# Designing a helical minibinder against a Ktedonobacter response regulator receiver protein

The chemical problem at this site was that greasy and polar groups sat side by side. Tyrosines, methionines and a phenylalanine offered surface to bury, while serines, loop backbone and acidic side chains needed polar partners to replace any displaced water. The target was a response regulator receiver protein from Ktedonobacter, and the binder was a 92-residue miniprotein.

Target sequence: MPKRVLVVEDEADIQTAVRTLLENSDYEVTSAENGLVALELLEQGLQPDILLLDLMTPSMSGYSLLYELHRRGISNTFSTIVMSGDVLTKQQIDLFGIKGFISKPFDIDELQAMIASV

Starting binder: MLAIFKKLYKRFKKLREFFFESKKNPDKEESIRELFKIFDEALETLKKFQKEVKKAEEENGGPASDEVMELLEEIKEGLRELKDLIFEKINQ

Structure prediction before any mutation:
Amino acid sequence: MPKRVLVVEDEADIQTAVRTLLENSDYEVTSAENGLVALELLEQGLQPDILLLDLMTPSMSGYSLLYELHRRGISNTFSTIVMSGDVLTKQQIDLFGIKGFISKPFDIDELQAMIASV
Amino acid sequence: MLAIFKKLYKRFKKLREFFFESKKNPDKEESIRELFKIFDEALETLKKFQKEVKKAEEENGGPASDEVMELLEEIKEGLRELKDLIFEKINQ
């Protein structure tokens, strides 16, 4: 069965590029424009294998989403990969159970390799 | 632009006072969630400002001034500092 990826990204051009890349690689993709939409999807029963997450989204940031997932004890239900122009400390990575980190701007080969590795 | 940065600091100052008076409310989790709410509001304000700058660049046919871009970087750095304070509280 294809792996399911929830992509949290507010920039439409980036969201489209990532979706196209992943669907061409046989992933099932669901898009969320911010942490609030992502959380609503998870509450409605979406069960992704991978959360691909931009930390800097409006309304509910990726940081707030990560903390809420941690607080609810569900961070381990999927593999989280962070896309960010900001840097996470090792302690933050360990706290949220983050499996991968991709700096923005990113190379499509780097994104593909990271997602395949989790 | 400076007004947006001042609003960020006012909000954080109030919540830092709340955290340092934690003897009144020892619920660390609630305090961290309130700090994240302030961070998210500031980030949303930054995102709105970035959209306004992009719209002006499209209408004027050129990049924003060096002064506007420097202000954006200062606001981004202020947000990173607020985030770091939140994580300091999480690690306490």

All structures were computed, and every effect came from comparing predicted interfaces, with nothing measured.

Initially, binder helix 2 ran from the target's R71, past Y67 and Y63, to the loop spanning M56 to S61. Helix 3 covered the target's Y63, D86, Q92 and F96. A script chose the mutations, always on the binder, and each mutant was built on and compared with the current lead.

## Mutant 1: F39->Y/K47->A

My reading of the prediction was that F39->Y/K47->A left binding about unchanged. F39 had rested against the target's Y63, whereas the more polar tyrosine only grazed Y63 and S61. Alanine gave up K47's salt bridge to target D10 and its hydrogen bond to the M56 backbone. Binder R80 also lost its hold on target D86. These salt bridges looked dispensable, perhaps because water competes well for exposed charges.

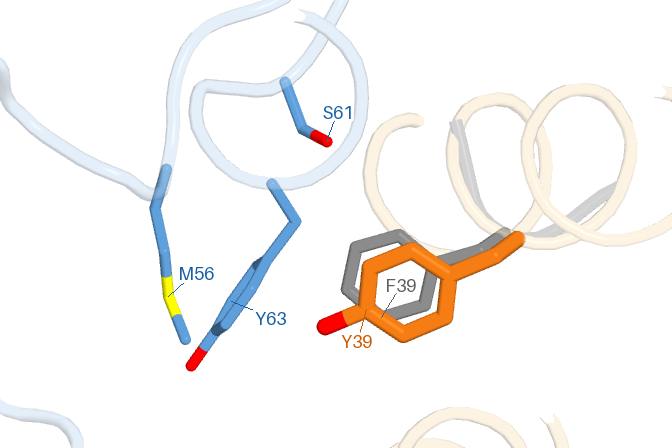
F39->Y near target M56, S61 and Y63, with the old side chain gray, the new one orange and target residues blue. In every panel, a dashed line is a polar contact in that particular model; the text counts only contacts that most of the models share.

## Mutant 2: V53->I

For V53->I, predicted binding stayed level with the current lead. Neither side chain at this helix 2 position made steady contact with the target. Binder R80 stopped packing against target D86, at no evident cost.

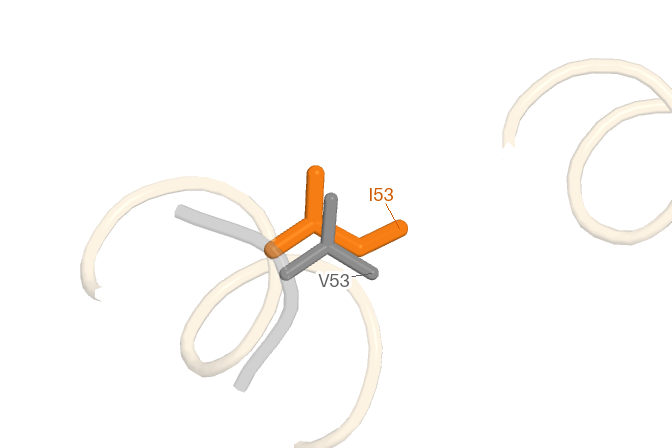
V53->I, with no target residue near enough to draw.

## Mutant 3: E44->D/F87->L

The E44->D/F87->L change seemed to do little to modelled binding. Aspartate kept the hydrogen bond to the target's S59 backbone and added contact with P58. Leucine touched the same target residues as F87 had: Y63, Q92 and F96. Both swaps preserved the basic chemistry, which probably explained the tolerance.

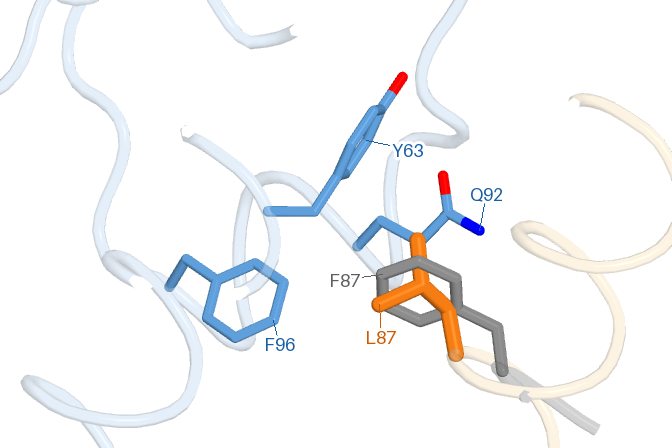
F87->L among target Y63, Q92 and F96.

## Mutant 4: L43->F/E44->K

I took L43->F/E44->K to weaken predicted binding severely. Phenylalanine still lay against the target's M56, but K44 lost the S59 backbone hydrogen bond and found no other partner. Binder D40 and R80 lost packing on target M60 and D86 respectively, although K83 gained a bond to the target's V87 backbone. Lysine cannot accept a hydrogen bond as a carboxylate does, and the larger ring may have crowded the loop. Either could have contributed.

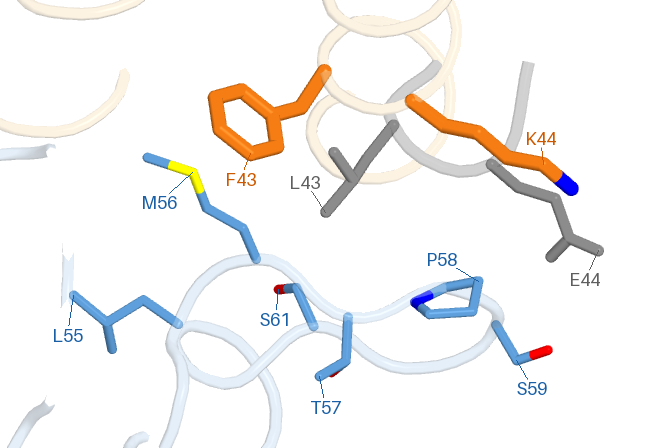
L43->F/E44->K beside target L55 through S59, and S61.

## Mutant 5: N91->H

With N91->H, computed binding held about steady. Asparagine had only brushed the target's Q91, while histidine settled against Q91 and L95. Extra contact at this end of helix 3 apparently counted for little.

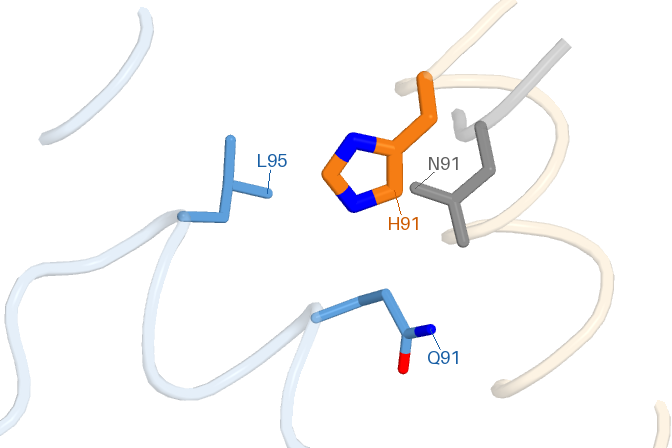
N91->H next to target Q91 and L95.

## Mutant 6: K13->L

The K13->L swap appeared to make no real difference to predicted binding. This helix 1 position had no lasting target contact in either form. Elsewhere, binder L43 reached target Y63 and K83 bonded to the V87 backbone, while D40 lost its packing on target M60.

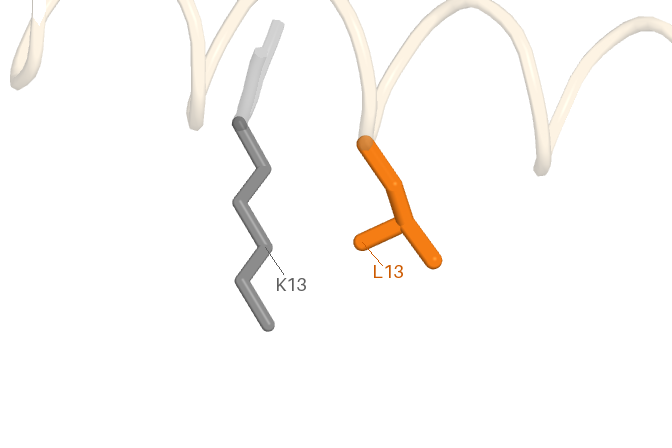
K13->L, with the old binder laid onto the new pose and no target residue within drawing range.

## Mutant 7: E44->K/K83->R

My interpretation was that E44->K/K83->R weakened modelled binding. Arginine kept K83's packing on target Y63 and its salt bridge to D86, and added hydrogen bonds to Y63 and the V87 backbone. K44 again let go of the target's S59, and binder D40 again lost contact with target M60. Two setbacks now shared K44, which made it the suspect, though it was never tested alone.

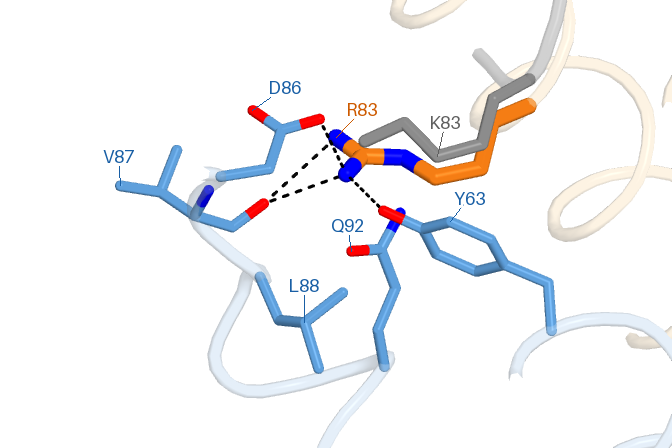
K83->R near target Y63, D86, V87, L88 and Q92.

## Mutant 8: D40->E/F87->T

For D40->E/F87->T, predicted binding fell far below the current lead. Glutamate retained D40's hydrogen bonds to target S61 and S64. Threonine bonded to target Y63 and Q92 and touched Q91, but lost the phenylalanine's packing on Y63 and F96. Binder K83 and I86 made new contacts with target Y63, while E29 stopped packing on R71. A small polar residue may have covered the aromatic patch poorly, or the longer acid may have strained the fit.

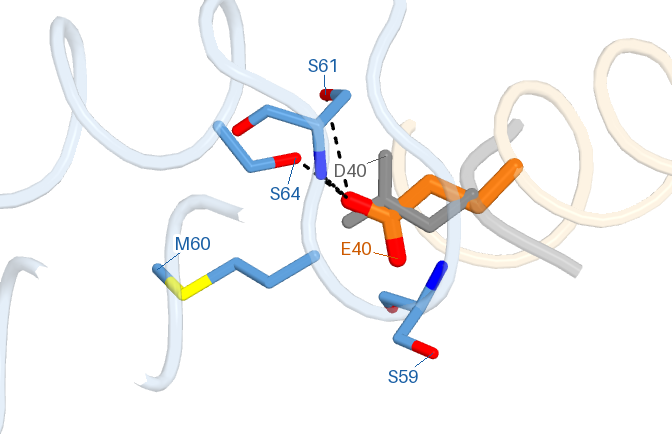
D40->E beside target S59, M60, S61 and S64.

## Mutant 9: D40->L/K47->H

The D40->L/K47->H change seemed to hurt predicted binding badly. The binder could no longer be placed reliably, so no new contacts could be read. D40 had bonded to the target's S61 backbone and the S61 and S64 side chains, which leucine cannot do. Since losing K47 had been tolerated in mutant 1, I suspected position 40, without being able to exclude the histidine.

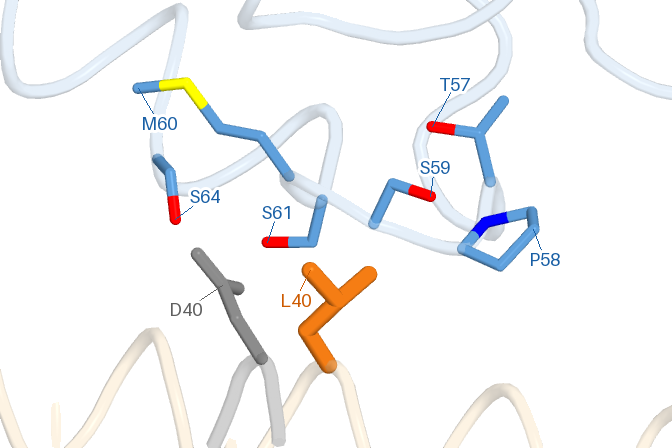
D40->L with target T57 through S61, and S64.

## Mutant 10: L43->V

My reading was that L43->V strengthened predicted binding, and it became the current lead. Both side chains packed against the target's M56, so the contacts did not explain the gain. The shorter valine may have let helix 2 sit more comfortably against the loop. That would fit the poor showing of the mutant carrying phenylalanine here, although that one also carried K44.

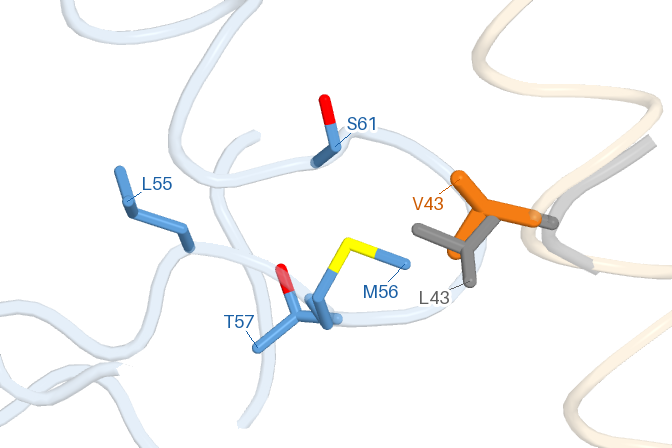
L43->V facing target L55, M56, T57 and S61.

## Mutant 11: K83->R

With K83->R on the V43 background, computed binding stayed about the same. Arginine remained against target Y63 and traded the D86 salt bridge for hydrogen bonds to Y63 and the V87 backbone. Its harmlessness here pointed further toward K44 as the problem in mutant 7.

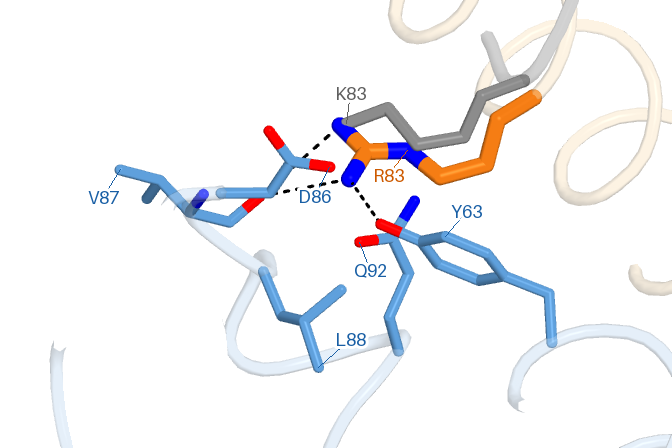
K83->R with target Y63, D86, V87, L88 and Q92.

## Mutant 12: E29->Y

The E29->Y mutation appeared to hurt modelled binding. Glutamate had lain against the target's R71, and tyrosine touched both R71 and Y67, so the contacts alone did not account for the drop. Possibly an acid suited the neighborhood of that arginine better, even without a steady salt bridge in the current lead.

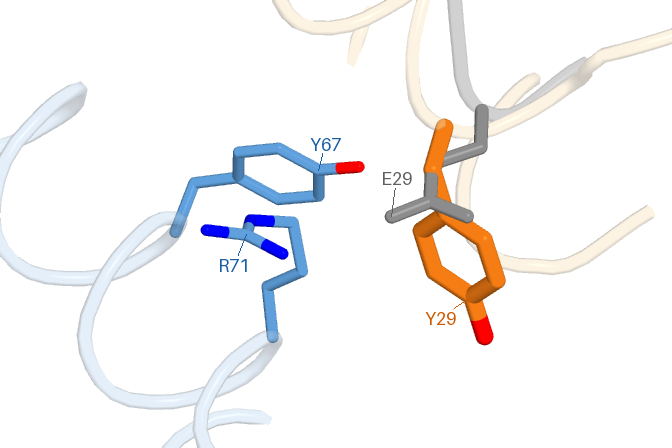
E29->Y beside target Y67 and R71.

## Mutant 13: F36->P

I took F36->P to weaken predicted binding. The phenylalanine had covered target Y63, S64 and Y67, whereas proline only skimmed the last two. On helix 3, F87 shifted from target Y63 toward Q91 and L95, and I90 left L95. Proline removed a broad hydrophobic face and a backbone NH within helix 2, and both losses plausibly mattered.

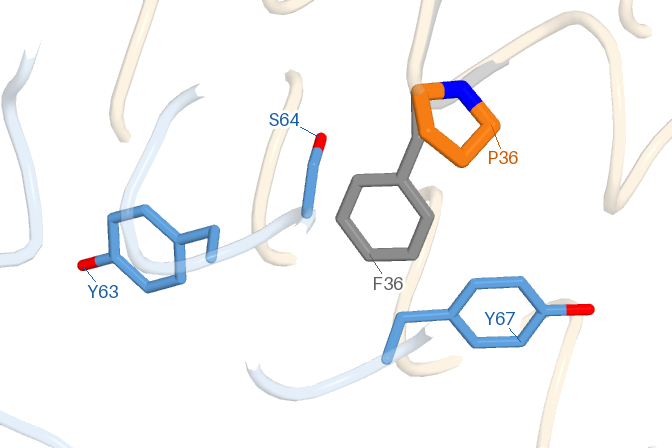
F36->P opposite target Y63, S64 and Y67.

## Mutant 14: F87->I

For F87->I, predicted binding remained near the current lead. Isoleucine kept the contacts with target Y63, Q92 and F96, while binder R33 gained packing on target Y67 and I90 on F96. Together with the earlier leucine, this suggested that position 87 needed hydrophobic bulk but not necessarily a ring.

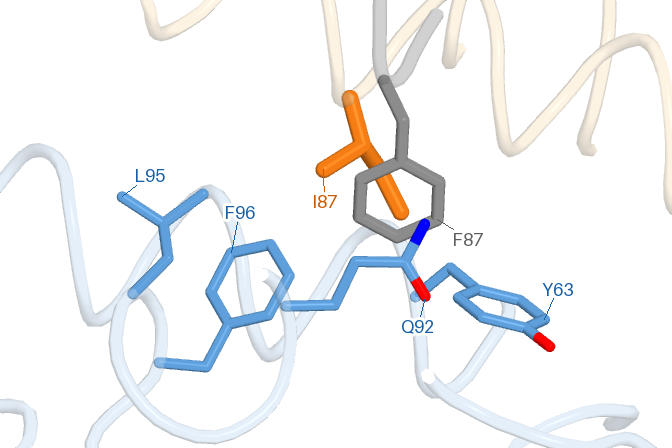
F87->I among target Y63, Q92, L95 and F96.

## Mutant 15: D40->N/K83->F

The D40->N/K83->F change seemed to do next to nothing to computed binding. Asparagine preserved the hydrogen bonds to target S61 and S64, though it lost packing on M60 and S61. F83 gave up the salt bridge to target D86 and lay against Y63, Q92 and F96. Binder F87 moved from target Y63 toward Q91 and L95, and I90 left L95. Unless the mutations offset each other, hydrogen bonding at the right reach mattered more than charge at position 40.

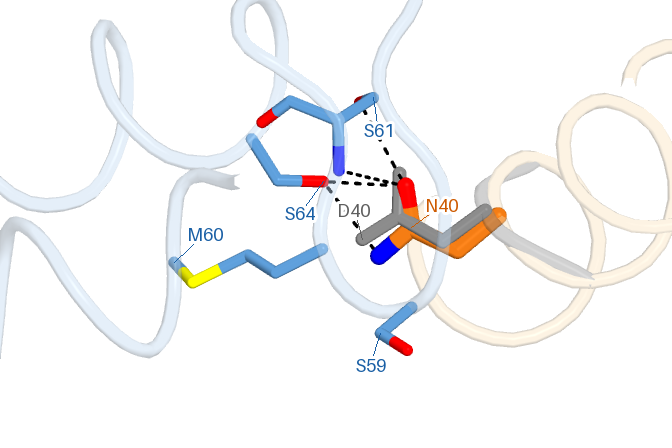
D40->N beside target S59, M60, S61 and S64.

## Mutant 16: V53->I/A56->L

My interpretation was that V53->I/A56->L strengthened predicted binding, and it became the current lead. Neither helix 2 position had steady target contact before or after, and binder F87 simply took over target L95 from I90. That left the gain largely unexplained, though larger hydrophobic side chains might have firmed up the binder's fold. V53->I had been neutral on the starting design, but A56->L was never tried alone, so I credited the pair.

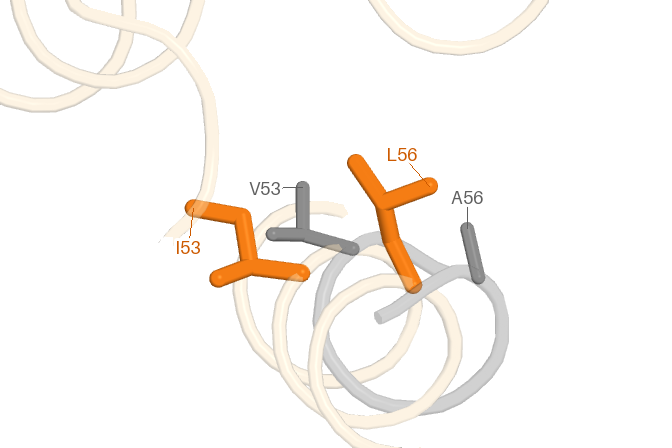
V53->I/A56->L, with no target residue close enough to show.

## Mutant 17: A42->G/E70->N

With A42->G/E70->N, modelled binding was essentially unchanged. Neither position, on helices 2 and 3 respectively, engaged the target in either form. Binder N91 gained a hydrogen bond to target Q91, while K83 lost its bond to the V87 backbone. Glycine tends to destabilize helices, but no penalty showed.

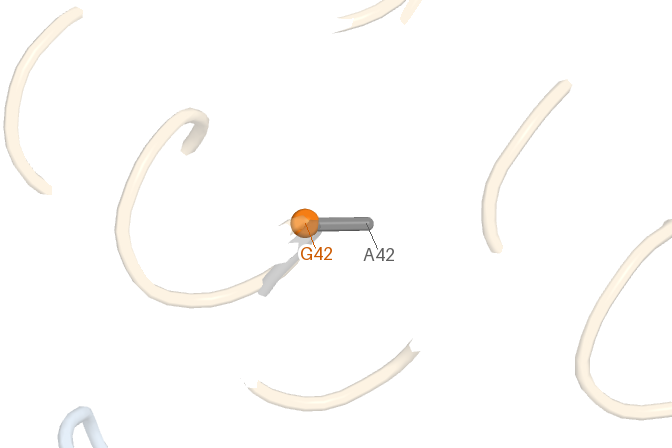
A42->G, with no target residue near enough to appear.

## Mutant 18: K83->R

The K83->R change, now alongside I53 and L56, seemed to leave predicted binding where it was. Arginine kept the packing on target Y63 and the V87 backbone bond, added a hydrogen bond to Y63 and dropped the D86 salt bridge. Binder K47 gained a salt bridge to target E11, and R80 packed on D86. Rearranging these polar contacts again brought no clear benefit.

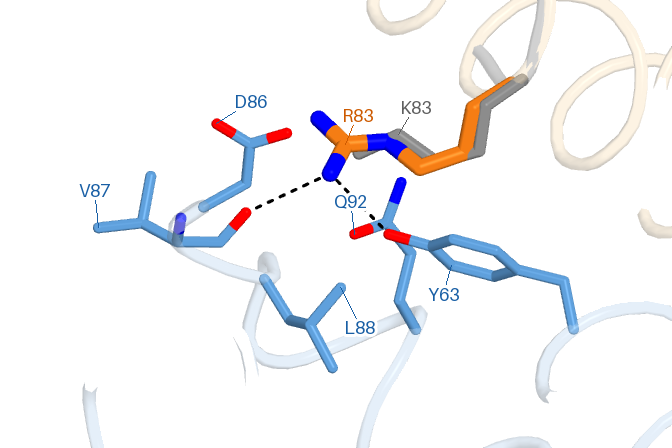
K83->R surrounded by target Y63, D86, V87, L88 and Q92.

## The final design and what this target wanted

The overall best was mutant 16, carrying L43->V/V53->I/A56->L. Its predicted binding was far better than that of the starting design, and its interface was modelled with confidence.

Final binder: MLAIFKKLYKRFKKLREFFFESKKNPDKEESIRELFKIFDEAVETLKKFQKEIKKLEEENGGPASDEVMELLEEIKEGLRELKDLIFEKINQ

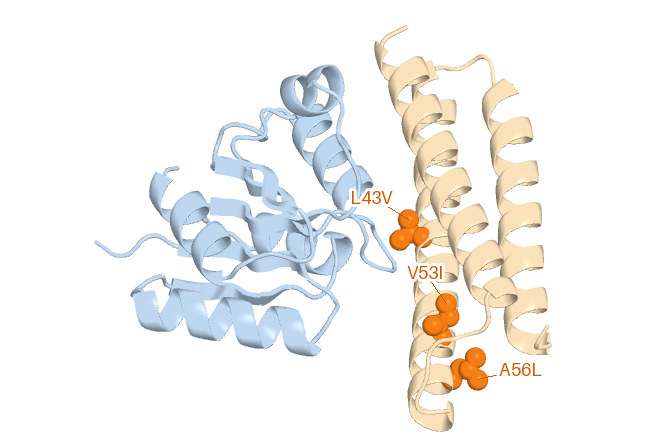
The final complex, with the target pale blue, the binder pale orange and side chains that differ from the start as orange spheres.

The predictions favored hydrophobic cover for the target's Y63 and Y67, supplied by binder I32, F36, F39 and I90. Position 87 took phenylalanine, leucine or isoleucine against target Y63, Q92 and F96. Compact valine was preferred at 43, against target M56, and the I53/L56 pair helped from outside the interface.

Along the target's loop, the predictions favored short hydrogen bond acceptors at binder position 40, aspartate or asparagine, for S61 and S64, and an acid at 44 for the S59 backbone. The salt bridges from binder K47, R80 and K83 to target D10 and D86 looked negotiable.

The clearest things to avoid were proline at 36 and tyrosine at 29, each of which lowered predicted binding alone. Lysine at 44, leucine or glutamate at 40, phenylalanine at 43 and threonine at 87 were suspect, having appeared only in unfavorable pairs. Overall, the predictions favored matching each side chain's size and polarity to its patch over simply adding contacts.